Target, an ADF-H domain-containing protein from Nosematidae: MNVSGLDDVKMEVQKLRERYGMYTVFHIPNLDPVTYKVVKKDGKDMKSELKTNYDERTLRKIFLKCVEDVREDFPCYIVYDFVFYDKDLWRNTFCFISYIPDTLNIKKKVVYSTNALRLIEALDIPLHISFTKMDELTYDEVKERCSKFRSK

Starting minibinder: SPEVERLLKEMEKLIKGLEELLELDIDEDIKDQIRIMIGYAKTMHRKLKEQPDSQLHNMKARFAILITAVVYLYVYIDHREQERKKRRRNN

Co-folded model of the target and the binder:
Amino acid sequence: MNVSGLDDVKMEVQKLRERYGMYTVFHIPNLDPVTYKVVKKDGKDMKSELKTNYDERTLRKIFLKCVEDVREDFPCYIVYDFVFYDKDLWRNTFCFISYIPDTLNIKKKVVYSTNALRLIEALDIPLHISFTKMDELTYDEVKERCSKFRSK
Amino acid sequence: SPEVERLLKEMEKLIKGLEELLELDIDEDIKDQIRIMIGYAKTMHRKLKEQPDSQLHNMKARFAILITAVVYLYVYIDHREQERKKRRRNN
Repeated sequence: MNVSGLDDVKMEVQKLRERYGMYTVFHIPNLDPVTYKVVKKDGKDMKSELKTNYDERTLRKIFLKCVEDVREDFPCYIVYDFVFYDKDLWRNTFCFISYIPDTLNIKKKVVYSTNALRLIEALDIPLHISFTKMDELTYDEVKERCSKFRSK
Repeated sequence: SPEVERLLKEMEKLIKGLEELLELDIDEDIKDQIRIMIGYAKTMHRKLKEQPDSQLHNMKARFAILITAVVYLYVYIDHREQERKKRRRNN
């Protein structure tokens, strides 16, 4: 299915799979027809802060940078190569995050909910995490969801 | 697996229900959304049927997201019908 901006999203997600950055944020600027636009990404400079040794303080700073522009009325998607410390190991989980605020008008809720499924299929991302409240979009909450997803 | 069979049947019920919605006199842009939702439900059904053990967890999670989208869709359809009634009253 051809959707304007989908190839750009796929390109940025592929960079993340190759460990070239940690996140890409995008949204749907036009609802009819649906289009996608990348609005923020982790550049090379952010990636260089994570050498061979992971540091939780740095990982938290990167996450805060990722979400700093999220507003209550601004729905978005985030693809994140999420790194965290859990059960004595550094782990990473590639996840698709939807922020679809409760206060969003119903047409936007339909479009963003439906297109989350489209994107998960097109990008082949197994873990989807959905948030409806801005104060729930935190490093610790995403860590909890990623920890529950992983197999033991 | 009973859980796999139950989920497959729930997916089949949703597909049938969505296909029935396409027969209603509703706006074409809404029908386009329904067609998209049907496509995803059919894809989930196929993946779960082909690889039930490896796909159960993920397809269950994705199906829950689709159900949420369908609930929003029903609300949206009702909203559009109420707007049509207001326009007819104002004319």

All structures and binding effects described here come from computation, and none should be taken as a laboratory result.

## Candidate 1

What does Y76R do in the binder's third helix?

Prediction: Computed binding goes down. Y76 rests against the target's I106, K107 and V110, while the arginine variant has no reliable pose. Trading an aromatic ring for a flexible, charged chain probably costs that packing. The starting design remains the current lead.

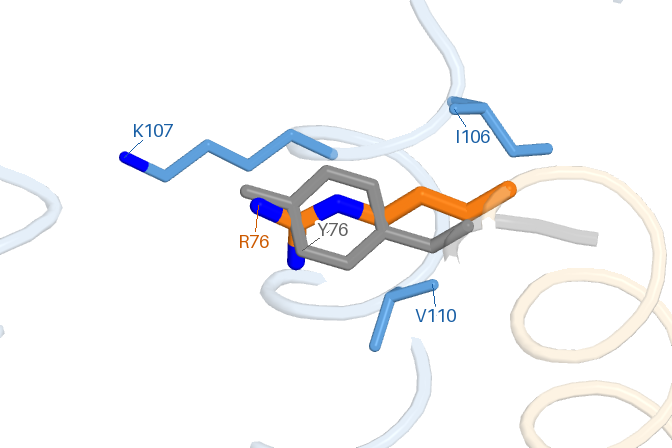
Y76R near target I106, K107 and V110, with the old side chain gray, the new one orange and target residues blue. The close-ups each come from a single predicted structure, whose polar contacts are dashed; only those that persist from model to model count as bonds in the text.

## Candidate 2

How does Y72A, one helical turn earlier, fare?

Prediction: Predicted affinity decreases sharply. The binder's Y72 lies across the target's I106, K109, V110 and S113. Alanine's methyl group could cover little of that surface, which may be why the binder cannot be placed with confidence.

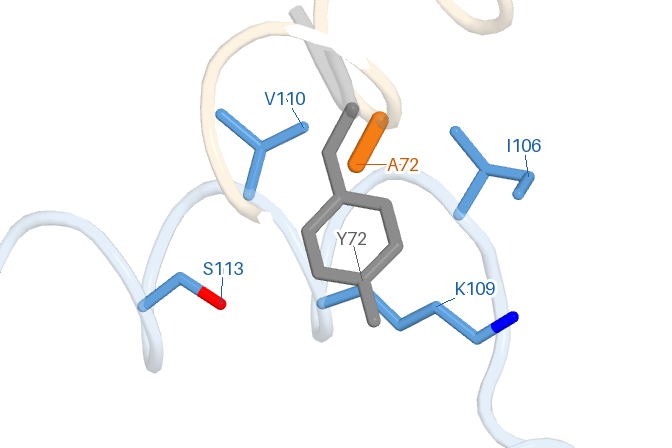
Y72A with target I106, K109, V110 and S113.

## Candidate 3

What happens with L73F, also in helix 3?

Prediction: Computed binding drops a long way. The binder's L73 only grazes target V110, and with phenylalanine the docking becomes uncertain. A rigid ring may be too bulky for this spot.

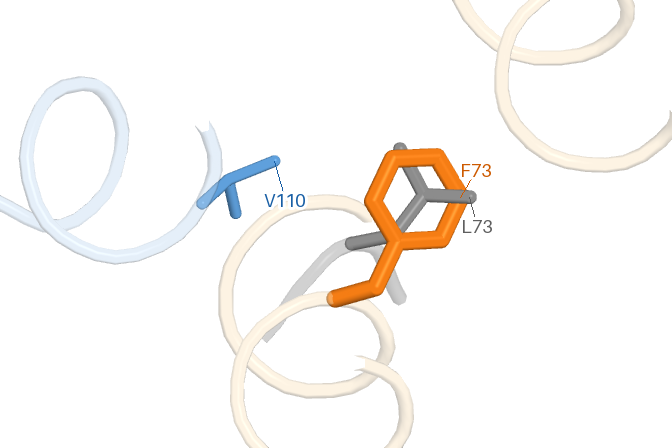
L73F beside target V110.

## Candidate 4

Does K47Q, in the binder's second helix, make a difference?

Prediction: Predicted affinity is about the same. Neutral glutamine gives up lysine's salt bridge to target E121 and finds no lasting partner. The binder's R62 also loses its hydrogen bond to the backbone of target I125. Neither link seems essential, and the current lead stays.

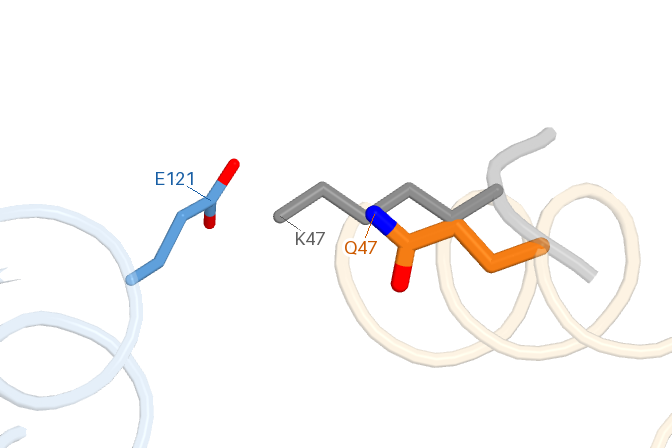
K47Q and target E121.

## Candidate 5

What about L73M in helix 3?

Prediction: Computed binding hardly moves. Methionine brushes target V110 as leucine did, though the binder's Y76 slips off that valine. A flexible hydrophobic chain apparently fits where phenylalanine did not, but the mutation is not kept.

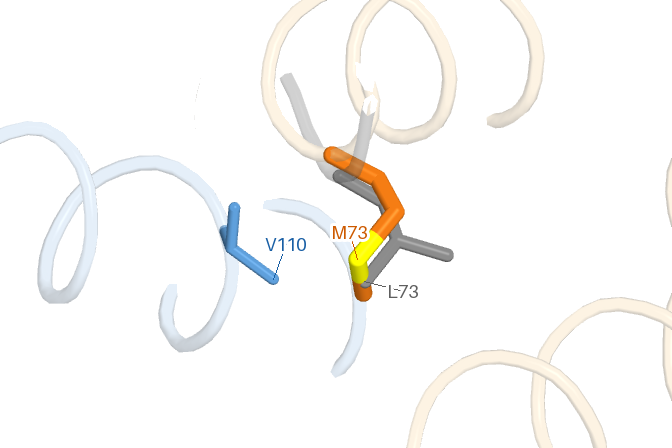
L73M next to target V110.

## Candidate 6

How does the same position respond to L73Y?

Prediction: There is a large decrease in predicted affinity. Leucine's light touch on target V110 gives way to a complex with no dependable arrangement. Tyrosine and phenylalanine behave alike, suggesting that the ring is the problem.

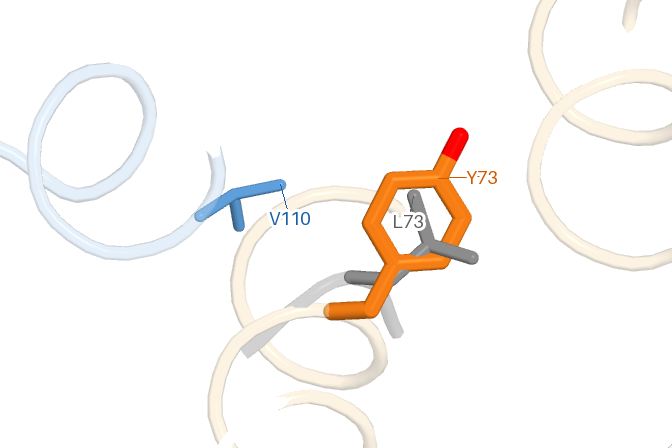
L73Y alongside target V110.

## Candidate 7

What is the effect of Y76A in helix 3?

Prediction: Computed binding goes down, and the pose is unsettled. Alanine removes the ring that met the target's I106, K107 and V110. It adds no charge, so lost packing is an explanation it could share with arginine.

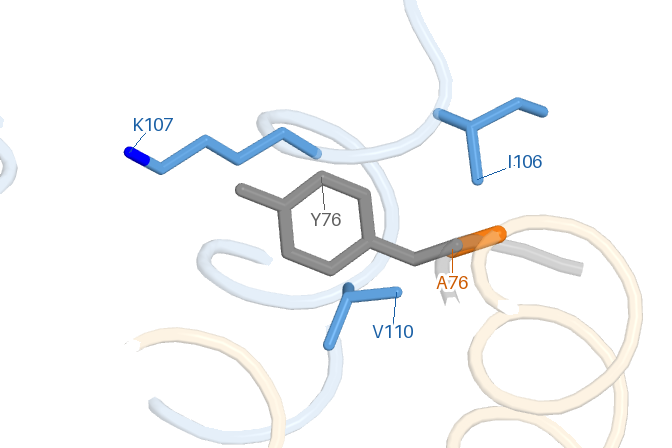
Y76A facing target I106, K107 and V110.

## Candidate 8

And Y76I, which puts an aliphatic chain there?

Prediction: Predicted affinity falls steeply. No trustworthy pose emerges to replace tyrosine's fit against target I106, K107 and V110. Hydrophobicity alone seems insufficient, perhaps because isoleucine lacks the ring's reach and flat face.

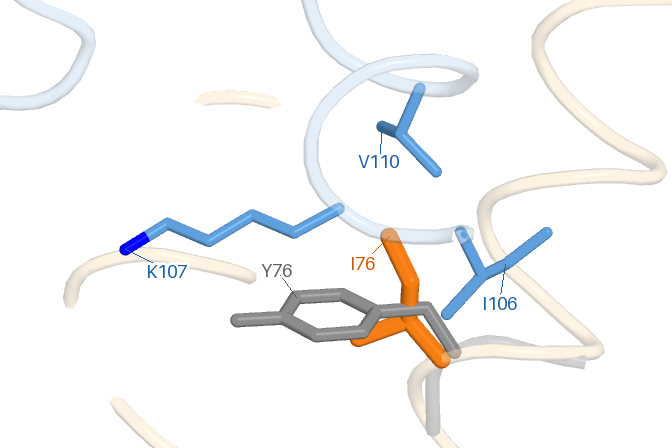
Y76I laid onto the earlier design's pose, with target I106, K107 and V110.

## Candidate 9

Where does the smaller Y76V leave the design?

Prediction: Computed binding goes far down, again without a clear docking position. Valine is probably too short to span target I106, K107 and V110. Like isoleucine, it branches close to the backbone, which suits a helix less well and might explain why both trail alanine.

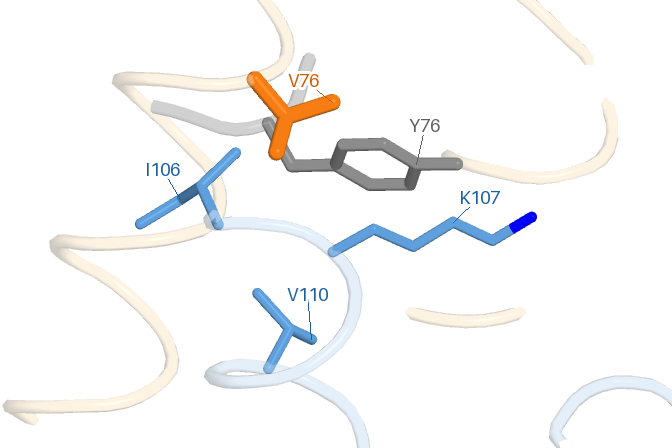
Y76V with target I106, K107 and V110.

## Candidate 10

What does Q33K do in the binder's second helix?

Prediction: Predicted affinity decreases. Glutamine only skims the target's V110 and T114, yet with lysine the binder's placement is doubtful. Such faint contacts explain little, though added positive charge may be unwelcome near a target helix rich in lysine.

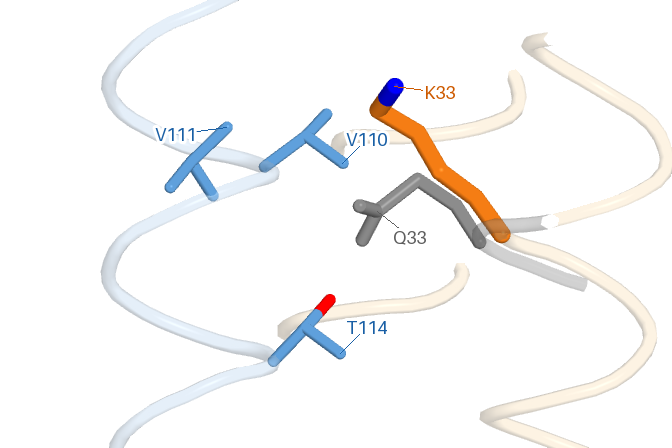
Q33K near target V110, V111 and T114.

## Candidate 11

What if K47G removes a helix 2 side chain altogether?

Prediction: Computed binding stays roughly level. The salt bridge to target E121 disappears, as do the contacts of binder I36, R62 and Y76 with target T114, the I125 backbone and V110, respectively. As with glutamine, the bridge looks dispensable. The starting design is still the current lead.

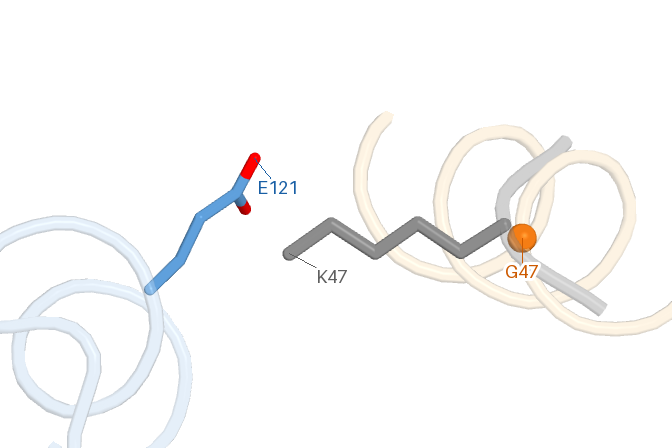
K47G opposite target E121.

## Candidate 12

How does Y76K compare with the helix 3 tyrosine?

Prediction: A large drop in computed binding follows. Tyrosine's packing on target I106, K107 and V110 is replaced by no convincing pose. Lysine could be repelled by target K107, but uncharged replacements also lower predicted affinity, so the missing ring is the likelier common cause.

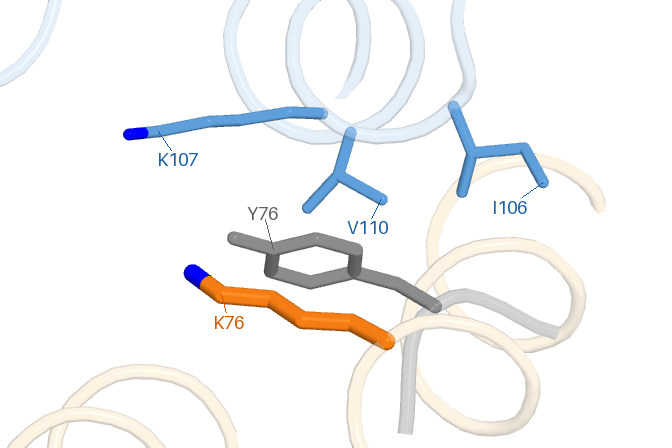
Y76K by target I106, K107 and V110.

## Candidate 13

What comes of D27E, in the loop before the binder's second helix?

Prediction: Predicted affinity increases greatly. Neither aspartate nor glutamate holds a steady contact with the target here, but nearby binder residues gain packing: D29 on target D32, I30 on K107 and Q33 on T114. The binder's Y76 meanwhile leaves target V110.

The mutation keeps the charge and adds a single methylene group. It may let the start of helix 2 settle closer to the target, though the contacts do not establish a mechanism. This candidate becomes the current lead.

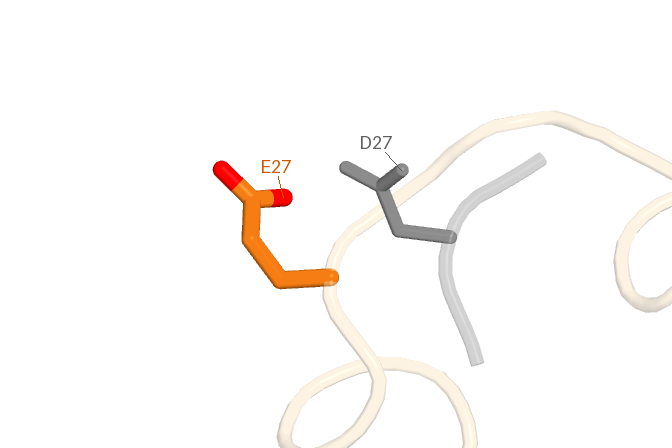
D27E, with no target residue close enough to draw.

## Candidate 14

With E27 in place, what does R62Y do in helix 3?

Prediction: Computed binding goes down. Arginine packs against the target's L117, I120 and E121, forms a salt bridge with E121 and donates a hydrogen bond to the I125 backbone. Tyrosine retains only the packing on L117 and I120. Arginine's long, charged side chain seems better matched to this partly polar patch, so R62 stays.

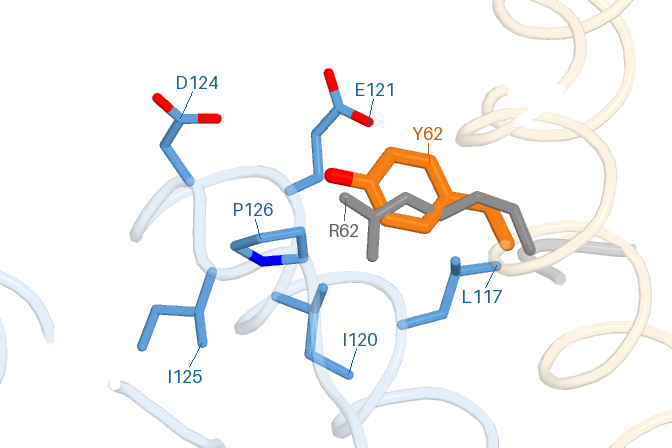
R62Y among target L117, I120, E121, D124, I125 and P126.

## Candidate 15

How does I65K, one turn along helix 3, turn out?

Prediction: Predicted affinity increases. Isoleucine packed on the target's L117 and H128. Lysine lets go of L117, keeps H128 and adds a hydrogen bond to S130 in the same strand. Its carbon chain can lie against the histidine while its amino tip reaches the serine, a plausible source of the gain.

The binder's Y40 also stops packing on target R118, and its R62 on target L117 and E121. The current lead now carries D27E/I65K.

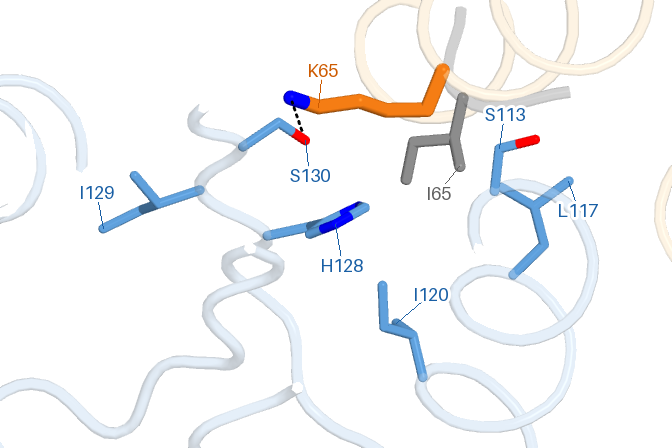
I65K with target S113, L117, I120, H128, I129 and S130.

## Candidate 16

What follows from M44N in helix 2?

Prediction: Computed binding is essentially unchanged. The binder's M44 touched target L117 in the starting design but has no stable contact in the current lead, so there seems little to lose. Asparagine just reaches target E121, and binder R62 drops its hydrogen bond to the target's I125 backbone. The mutation is not carried forward.

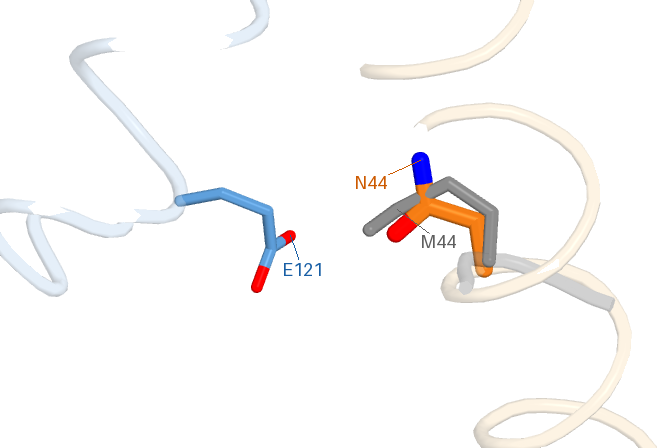
M44N close to target E121.

## Candidate 17

What does L73M do in helix 3 alongside E27 and K65?

Prediction: Predicted affinity holds about steady. Methionine now packs against target V110, which leucine only grazes, but the closer contact brings no evident benefit. Leucine stays.

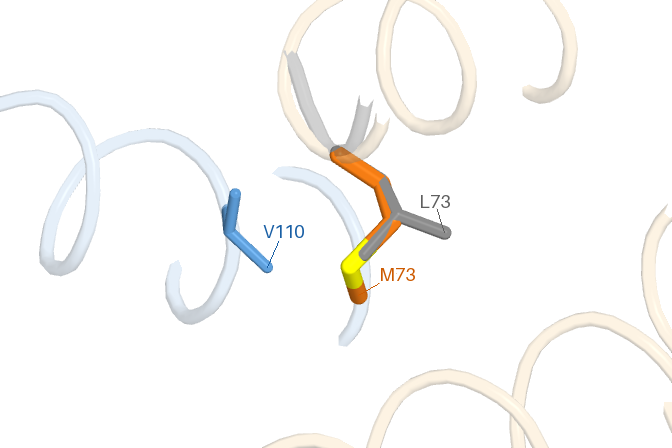
L73M against target V110.

## The resulting design

The best design overall is candidate 15, carrying D27E/I65K. Its predicted affinity is far above that of the start, and its interface is modelled with confidence.

Final sequence: SPEVERLLKEMEKLIKGLEELLELDIEEDIKDQIRIMIGYAKTMHRKLKEQPDSQLHNMKARFAKLITAVVYLYVYIDHREQERKKRRRNN

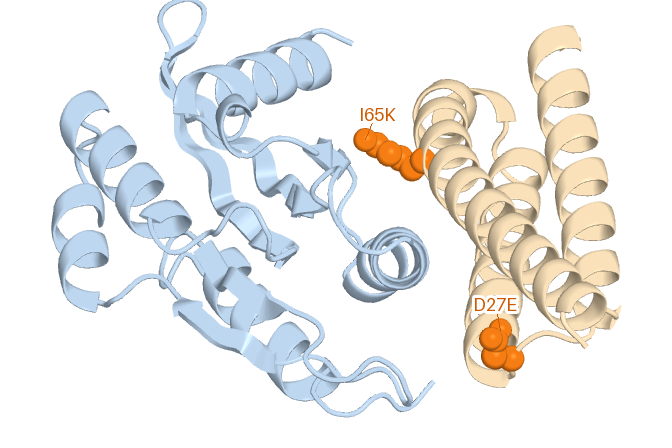
The final complex, with the target pale blue, the binder pale orange and the mutated side chains as orange spheres.

## What this target wants

The predictions favor a binder that covers the target helix running from I106 to E121. Binder Y72 spans target I106, K109, V110 and S113, while Y76 covers I106 and K107. Keep both tyrosines, since every replacement tried lowers computed binding. Between them, position 73 accepts leucine or methionine, and aromatic rings are best avoided.

Hydrophobic packing continues with binder V75 on target I106, A69 on S113, L66 and Y40 on L117, and I36 and M37 on T114, though these positions were not varied.

Toward the target's strand, the predictions favor long side chains with polar tips: binder K65 for target H128 and S130, and arginine over tyrosine at binder position 62, near the target's I125 backbone. The salt bridge from binder K47 to target E121 appears optional, and binder position 44 tolerates asparagine.

At the other end, glutamate is favored over aspartate at binder position 27, apparently through its neighbours. In the final model, binder D29 forms a salt bridge with target K107 despite lying near the like-charged D32, and binder I30 packs on that same lysine. Binder Q33 sits against target V110, V111 and T114 and hydrogen bonds to N115. The predictions favor keeping that glutamine and avoiding lysine in its place.